User: The target is a DUF1428 domain-containing protein from Bacillaceae, and the binder is a nanobody.

Target sequence: MAHLLVYLYKIKPEAKEKFLEISAKTNKKFQEYGGVTEQIFKLSPSSKNYGISLIPEKLDVKEDEELWIGLLHFQSEEHVRITMEDFDSDKEVNELLNEFVAHVAPLDHILFGEFVSEHTTIKR

Starting design: QVQLVESGGGLVQAGGSLRLSCAASGSVYFILAMGWYRQAPGKQRELVAAILYDGSIKYADSVKGRFTLSRDNAKNTVYLQMNSLKPEDTAVYYCNVQKFLSYWGQGTQVTVSS

Computed backbone of the complex, before any changes:
Amino acid sequence: MAHLLVYLYKIKPEAKEKFLEISAKTNKKFQEYGGVTEQIFKLSPSSKNYGISLIPEKLDVKEDEELWIGLLHFQSEEHVRITMEDFDSDKEVNELLNEFVAHVAPLDHILFGEFVSEHTTIKR
Amino acid sequence: QVQLVESGGGLVQAGGSLRLSCAASGSVYFILAMGWYRQAPGKQRELVAAILYDGSIKYADSVKGRFTLSRDNAKNTVYLQMNSLKPEDTAVYYCNVQKFLSYWGQGTQVTVSS
């Protein structure tokens, strides 16, 4: 079953350049280890609520913060495991994570969920 | 590539104490959280205590004031001091290291007799 890893990042605008720089470097590693890319999107300003709750309201996104989403699509649980074992073992990756915490955002500004396709395949 | 070595479990009478130890080795870079979970027969595995990347410590409500988690960063080792043990603390205790993947120890039995 396909796995979708979702990251939500609450970051300040002044950290945007460093965030994108680090993301580009970690994506080179994701491509190397798993042939995958974390697709990064910034939340668009929108008045479309359709009578349902908006994500920033539920995540306590501050007025001086931007919300970003990162999406990693994997073909299976095994694909996740193999890719992340190499990612977890890479010293350069771990240094990039330290840079992230030091210059972009503390870890409590990142939300994570892993979604599994039920009877469907998510294609990239 | 994270190996976890647990020790310190056993049988103890209610009101007694035990100290659990877990040493991590291998790819011990950028550990997001390290600590202990437990699982009693017929129950789901539950968090007992964990030290997060920022150094903060979370405890389950059921163990606050009785259990103390500490870390030796130089050895990548965490210790769980368990005092005032109760029969309901009886479980298999698992060391956990959270990175992008979750790594688990083999588990150590703690049995608290009334």
């Amino acid at each position: 079953m396909a796995h979708l890893l979702v990251y939500l990042y609450k970051i300040k605008p002044e950290a945007k350049e460093k965030f994108l720089e680090i993301s580009a470097k970690t994506n080179k590693k994701f491509q190397e280890y798993g042939g995958v890319t974390e697709q990064i999107f910034k939340l668009s300003p929108s008045s479309k609520n359709y009578g349902i709750s908006l994500i920033p309201e539920k995540l306590d996104v501050k007025e001086d913060e931007e919300l970003w989403i990162g999406l990693l699509h994997f073909q299976s649980e095994e694909h996740v495991r193999i890719t992340m074992e190499d990612f977890d073992s890479d010293k350069e990756v771990n240094e990039l994570l330290n840079e992230f915490v030091a210059h972009v955002a503390p870890l409590d500004h990142i939300l994570f969920g892993e979604f599994v396709s039920e009877h469907t395949t998510i294609k990239r | 590539q994270v190996q976890l070595v647990e020790s310190g479990g056993g049988l103890v009478q209610a009101g007694g104490s035990l100290r659990l130890s877990c040493a991590a080795s291998g790819s011990v870079y950028f550990i997001l959280a390290m600590g202990w979970y437990r699982q009693a027969p017929g129950k789901q595995r539950e968090l007992v205590a964990a030290i997060l990347y920022d150094g903060s410590i979370k405890y389950a409500d059921s163990v606050k004031g009785r259990f103390t988690l500490s870390r030796d960063n130089a050895k990548n080792t965490v210790y769980l001091q368990m005092n005032s043990l109760k029969p309901e603390d009886t479980a298999v205790y698992y060391c956990n290291v959270q990175k992008f993947l979750s790594y688990w120890g083999q588990g150590t039995q703690v049995t608290v007799s009334s």

How does this design sit on the target?

Expert: All structures and binding changes here are computational predictions, not observations. Numbering runs sequentially along each chain, without an antibody scheme.

The nanobody covers a mostly helical surface. In CDR3, Phe100 lies against target Met84, Phe87, Asp88 and Leu97, and Leu101 against target Arg81, Met84 and Glu85. Both backbones hydrogen-bond to target Asp88, as do binder Lys99 and Tyr103.

In CDR1, Ser27 and Tyr29 meet target Ser89, while Phe30 rests on target Asn94, Leu97, Asn98 and Val101. Tyr53 of CDR2 reaches target Asn98, Val101 and Leu107.

User: What does Y103W do?

Expert: The modelled interface deteriorates sharply. Binder Tyr103 hydrogen-bonds to target Asp88, whereas the tryptophan design cannot be placed reliably. The missing hydroxyl, the larger ring or both may be responsible.

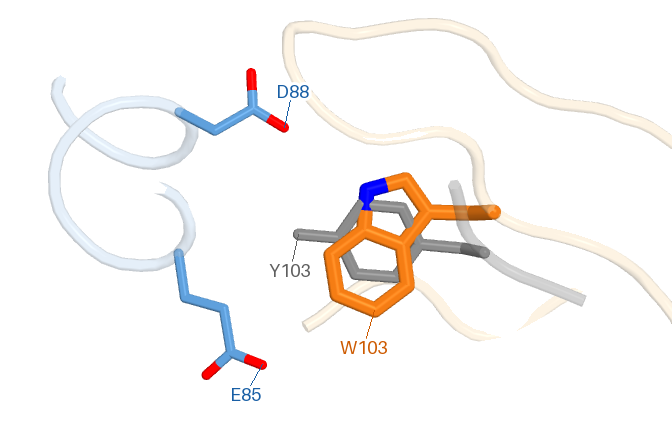
Y103W near target Glu85 and Asp88, with the old side chain gray, the new one orange and target residues blue. The close-ups each come from a single predicted structure, whose polar contacts are dashed; the description keeps to bonds found in a majority of the models.

User: And Y29Q/F100R?

Expert: Computed binding goes far down. Binder Tyr29 touches target Ser89 and Asn94, and Phe100 occupies the patch around target Phe87, but the variant has no dependable pose. Arginine's charge probably suits that largely nonpolar patch poorly, though neither substitution is isolated.

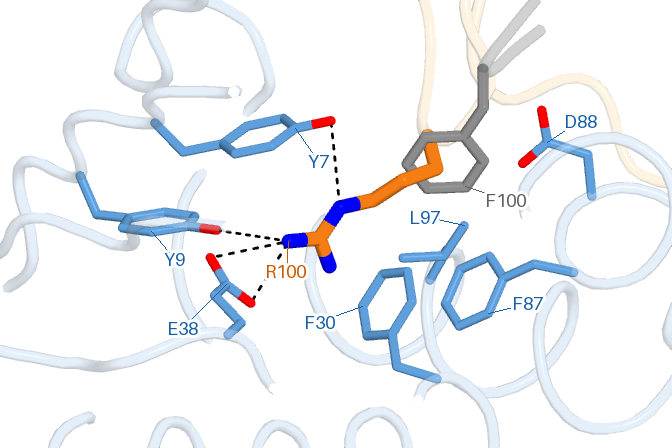
F100R among target residues including Tyr7, Phe87, Asp88 and Leu97.

User: What about L32M, in CDR1?

Expert: It is predicted to improve binding, and this design becomes the parent sequence, on which further substitutions are made. Leucine and methionine both only graze target Leu107, so local contacts do not explain the gain. Elsewhere, binder Lys99 gains a hydrogen bond to target Asn94 and binder Tyr103 settles against target Asp88, suggesting a small shift in seating.

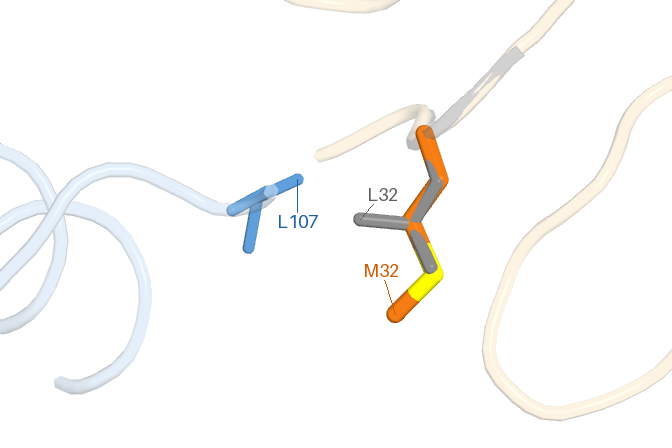
L32M beside target Leu107.

User: How does F100Y fare?

Expert: This design is far inferior by the score. Binder Phe100 nestles among target Met84, Phe87, Asp88 and Leu97, but with tyrosine no convincing arrangement emerges. The site may have neither room nor a hydrogen-bonding partner for the added hydroxyl.

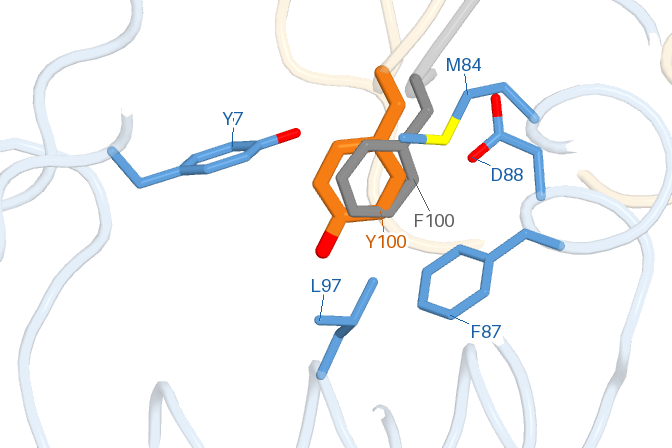
F100Y with target Tyr7, Met84, Phe87, Asp88 and Leu97.

User: And the same exchange in CDR1, F30Y?

Expert: It is predicted to destabilize the complex greatly. In the parent sequence, Phe30 contacts target Asn94, Leu97, Asn98, Val101 and Leu107, and its backbone hydrogen-bonds to Asn94. Tyrosine keeps only the Asn98 contact, perhaps because its hydroxyl displaces the ring from the nonpolar surface. A new hydrogen bond from binder Tyr53 to the target Leu107 backbone does not compensate.

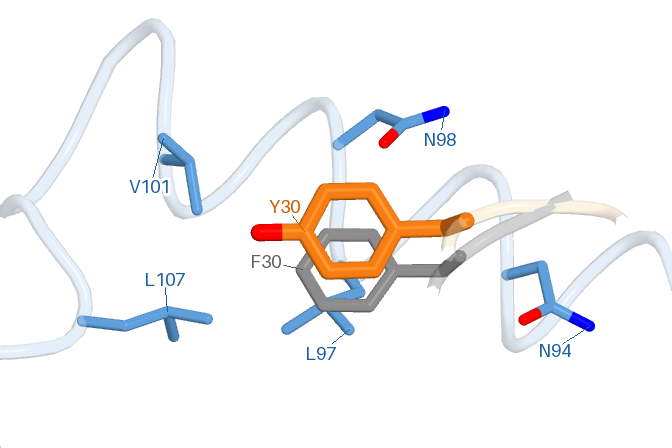
F30Y with target Asn94, Leu97, Asn98, Val101 and Leu107.

User: What happens with Y53W/Y103F?

Expert: Computed binding drops steeply. In the parent sequence, Tyr53 hydrogen-bonds to target Asn98 and Tyr103 to target Asp88. The pair removes both hydroxyls and adds bulk at position 53, and the nanobody's placement becomes uncertain. This design alone cannot apportion the loss.

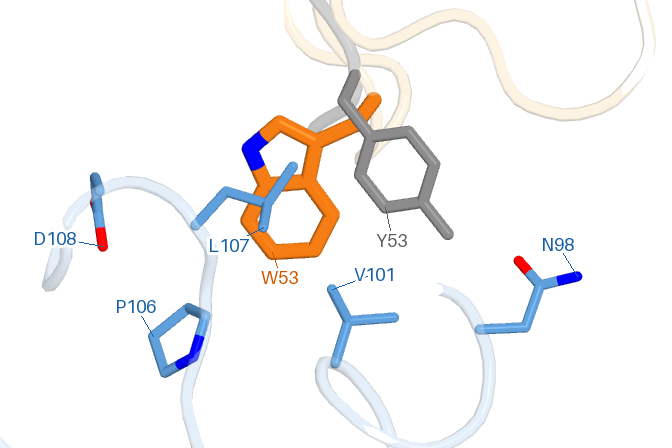
Y53W near target Asn98, Val101, Pro106, Leu107 and Asp108.

User: And Y103F alone?

Expert: It is predicted to impair binding, though less than the pair. Phenylalanine cannot make the hydrogen bond to target Asp88 and hardly reaches that residue. Binder Leu101 also leaves target Arg81, while binder Tyr53 gains a bond to the target Leu107 backbone. The hydroxyl thus appears useful, and tryptophan at position 53 probably adds its own penalty in the pair.

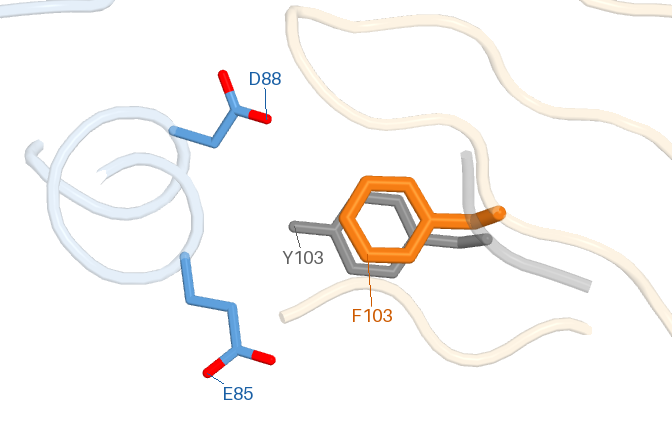
Y103F beside target Glu85 and Asp88.

User: What does K99T do?

Expert: The modelled interface deteriorates. Binder Lys99 lies along target Asp88 and hydrogen-bonds to target Asn94; the shorter threonine bonds to Asp88 instead. Although some contacts appear elsewhere, binder Leu101 loses its backbone bond to Asp88, binder Tyr103 fits less closely there, and binder Phe100 trades target Leu97 for Val93. The new bond seems to come at the expense of the surrounding loop.

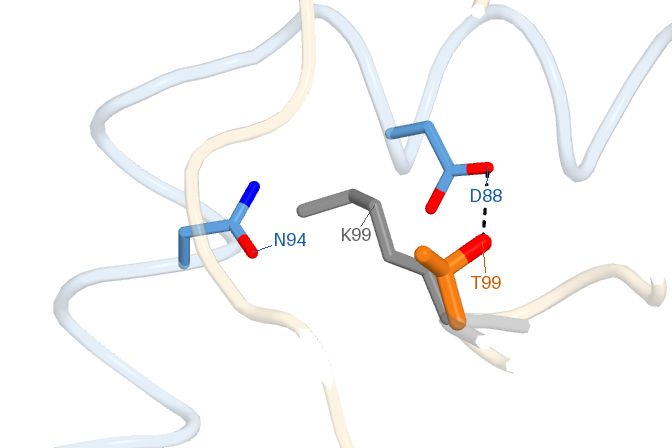
K99T with target Asp88 and Asn94.

User: How about Y53N?

Expert: Computed binding goes up, and Asn53 joins Met32 in the parent sequence. Asparagine gives up tyrosine's hydrogen bond to target Asn98 and its contact with Val101, but still touches Leu107. Meanwhile, the binder Tyr29 backbone bonds to target Asn98, and binder Met32 closes on Leu107. A smaller residue may let CDR1 settle closer, outweighing the approach of binder Asp54 to the similarly charged target Asp108.

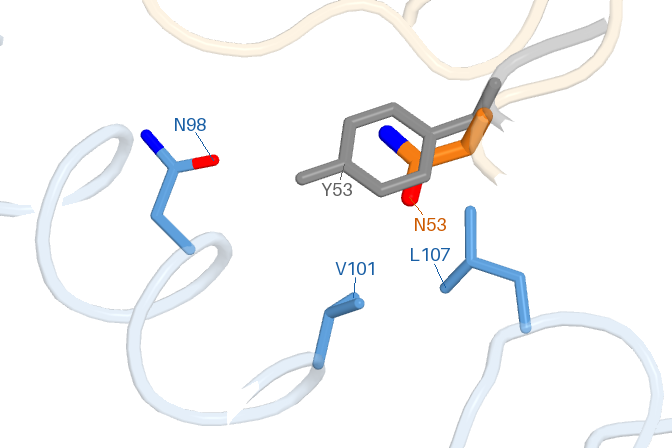
Y53N with target Asn98, Val101 and Leu107.

User: What comes of Y29T/M32I?

Expert: By the score, it is much inferior. In the parent sequence, Tyr29 leans on target Lys91 and Asn94, and Met32 on target Leu107; the variant finds no well-defined position. Both new side chains branch near the backbone and could distort CDR1, but their effects cannot be separated.

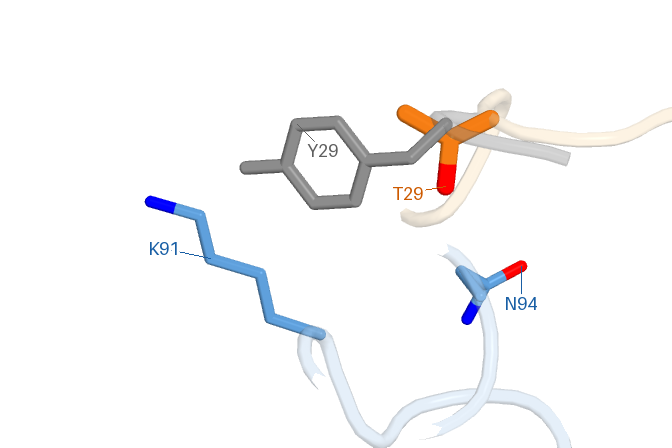
Y29T beside target Lys91 and Asn94.

User: And F30I?

Expert: It is predicted to impair binding severely. Binder Phe30 spans the target surface from Asn94 and Leu97 to Val101 and Leu107, while the isoleucine design yields no trustworthy pose. Isoleucine is also hydrophobic, so the ring's shape and reach probably matter.

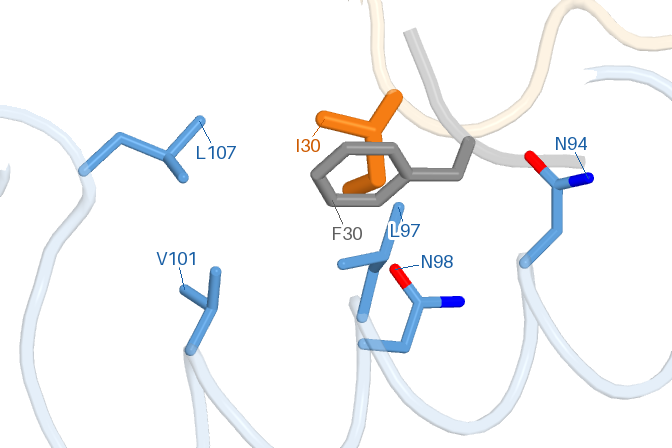
F30I with target Asn94, Leu97, Asn98, Val101 and Leu107.

User: What does F100Y do now that the parent sequence has Asn53?

Expert: The modelled interface again deteriorates greatly. Binder Phe100 here touches target Tyr7 as well as Met84, Phe87, Asp88 and Leu97, and tyrosine leaves the docking unresolved. The same result in two backgrounds suggests that the site itself disfavors the hydroxyl.

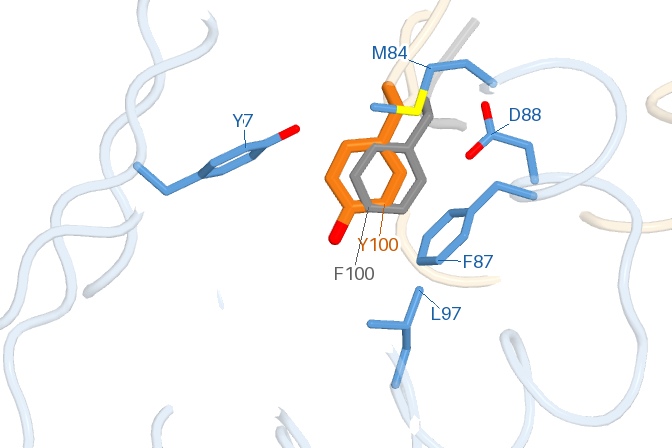
F100Y among target Tyr7, Met84, Phe87, Asp88 and Leu97.

User: What about Y29D/M32F?

Expert: The pair is predicted to stabilize the complex, and both substitutions enter the parent sequence. Binder Asp29 forms a salt bridge with target Lys91, which tyrosine merely touches, and retains the contact with target Asn94 and the backbone bond to Asn98. Binder Phe32 takes over methionine's contact with target Leu107, while binder Phe30 withdraws from target Val101 and Leu107. Charge pairing is a plausible contributor, but neither substitution can be credited alone.

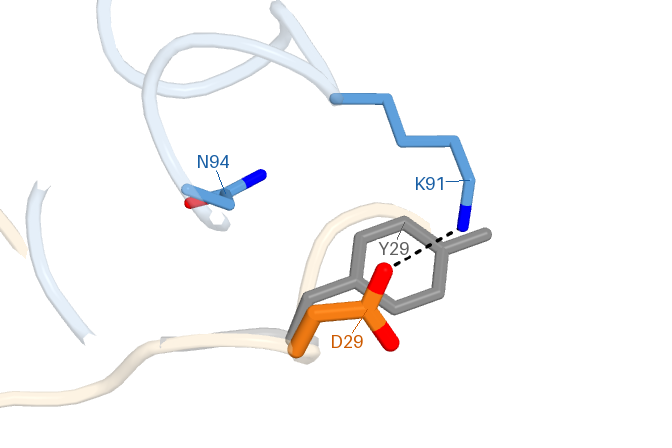
Y29D beside target Lys91 and Asn94.

User: How does D29Q/F30L compare?

Expert: Computed binding falls a long way. Neutral Gln29 on the binder loses the salt bridge to target Lys91 and the backbone bond to Asn98, and only brushes Asn94. Binder Leu30 keeps target Leu97 but loses Asn94 and Asn98. Either substitution could account for the decline.

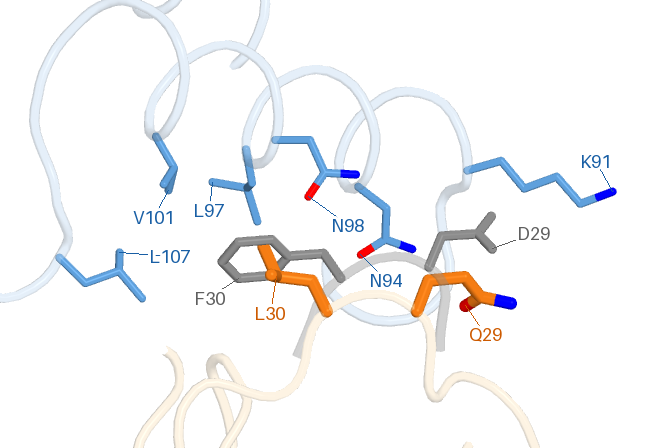
D29Q/F30L with target residues including Lys91, Asn94, Leu97 and Asn98.

User: And F30D?

Expert: This is predicted to destabilize the complex strongly. Aspartate still touches target Asn94 but loses the ring's contacts with Leu97 and Asn98. Binder Asp29 and Lys99 lose their hydrogen bonds to target Asn98 and Asn94, respectively, although binder Phe32 now reaches Leu97. A short, charged side chain is probably a poor cover for that leucine.

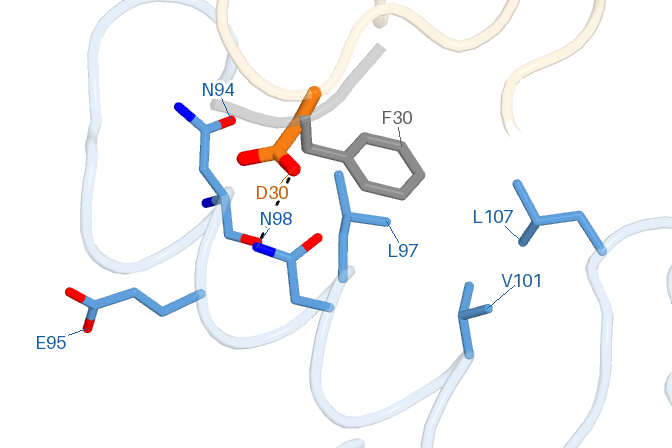
F30D with target residues including Asn94, Glu95, Leu97 and Asn98.

User: What does F30L do by itself?

Expert: The design is far inferior to the parent sequence by the score. Leucine holds target Leu97 but not Asn94 or Asn98, and binder Asp29 loses its backbone bond to Asn98. F30L is therefore sufficient for a large predicted loss, which leaves the cost of D29Q unknown.

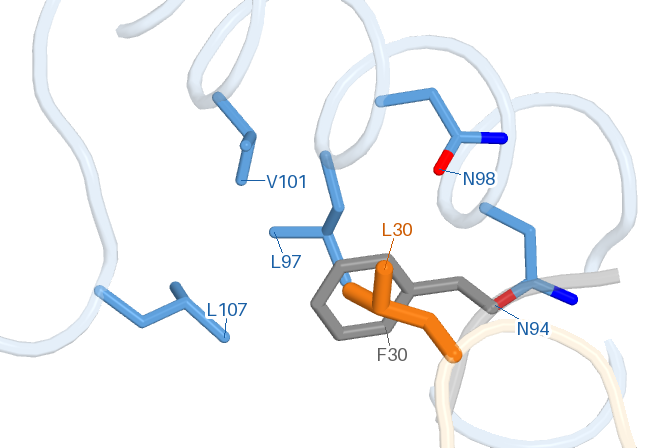
F30L with target Asn94, Leu97, Asn98, Val101 and Leu107.

User: And F30I on this parent sequence?

Expert: Computed binding goes down heavily here too. Isoleucine keeps target Leu97 and Asn98 but loses Asn94. Binder Asp29 loses its backbone bond to Asn98, and binder Lys99 switches its hydrogen bond from target Asn94 to the Asp88 backbone. The flat ring may help hold neighboring polar groups in register.

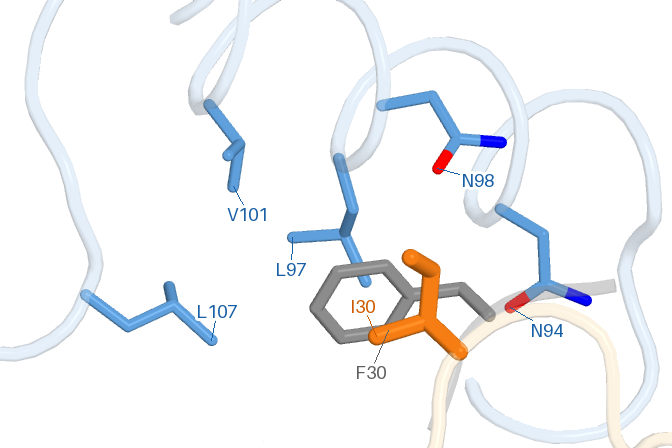
F30I among target Asn94, Leu97, Asn98, Val101 and Leu107.

User: Which design is best overall?

Expert: The one carrying Y29D/L32F/Y53N relative to the start. It is far superior to the starting design by the score, and its interface is predicted with confidence.

Final design: QVQLVESGGGLVQAGGSLRLSCAASGSVDFIFAMGWYRQAPGKQRELVAAILNDGSIKYADSVKGRFTLSRDNAKNTVYLQMNSLKPEDTAVYYCNVQKFLSYWGQGTQVTVSS

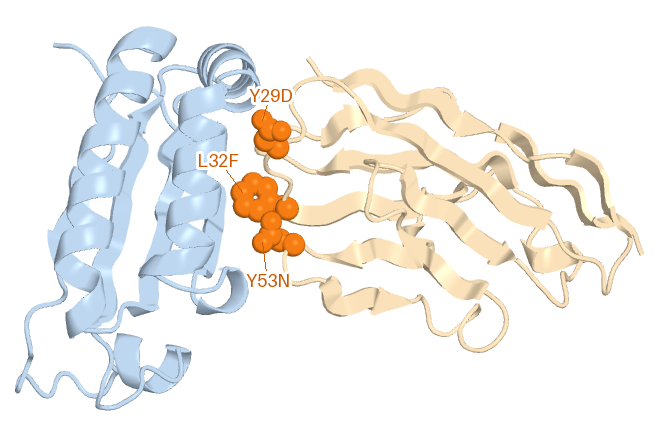
The whole final complex, with the target pale blue, the binder pale orange and side chains that differ from the start as orange spheres.

User: What does this target want from a binder?

Expert: The predictions favor phenylalanine at binder positions 30 and 100, the first against target Asn94, Leu97 and Asn98, the second against target Met84, Phe87, Asp88 and Leu97. They also favor hydrogen bonds to target Asp88 from binder Tyr103 and the backbone at positions 100 and 101, with binder Lys99 reaching target Asn94.

The computed gains lie around that core. Near target Leu107, the small, polar asparagine is preferred to tyrosine at binder position 53, and methionine to leucine at 32. Phenylalanine at 32 does better still when combined with aspartate at 29, facing target Lys91.

The predictions argue against adding a hydroxyl to either core phenylalanine, putting leucine, isoleucine or aspartate at binder position 30, shortening Lys99 to threonine, or exchanging Tyr103 for a ring without its hydroxyl. Arginine at 100, tryptophan at 53, isoleucine at 32 and glutamine or threonine at 29 are also suspect, though that evidence comes only from paired substitutions.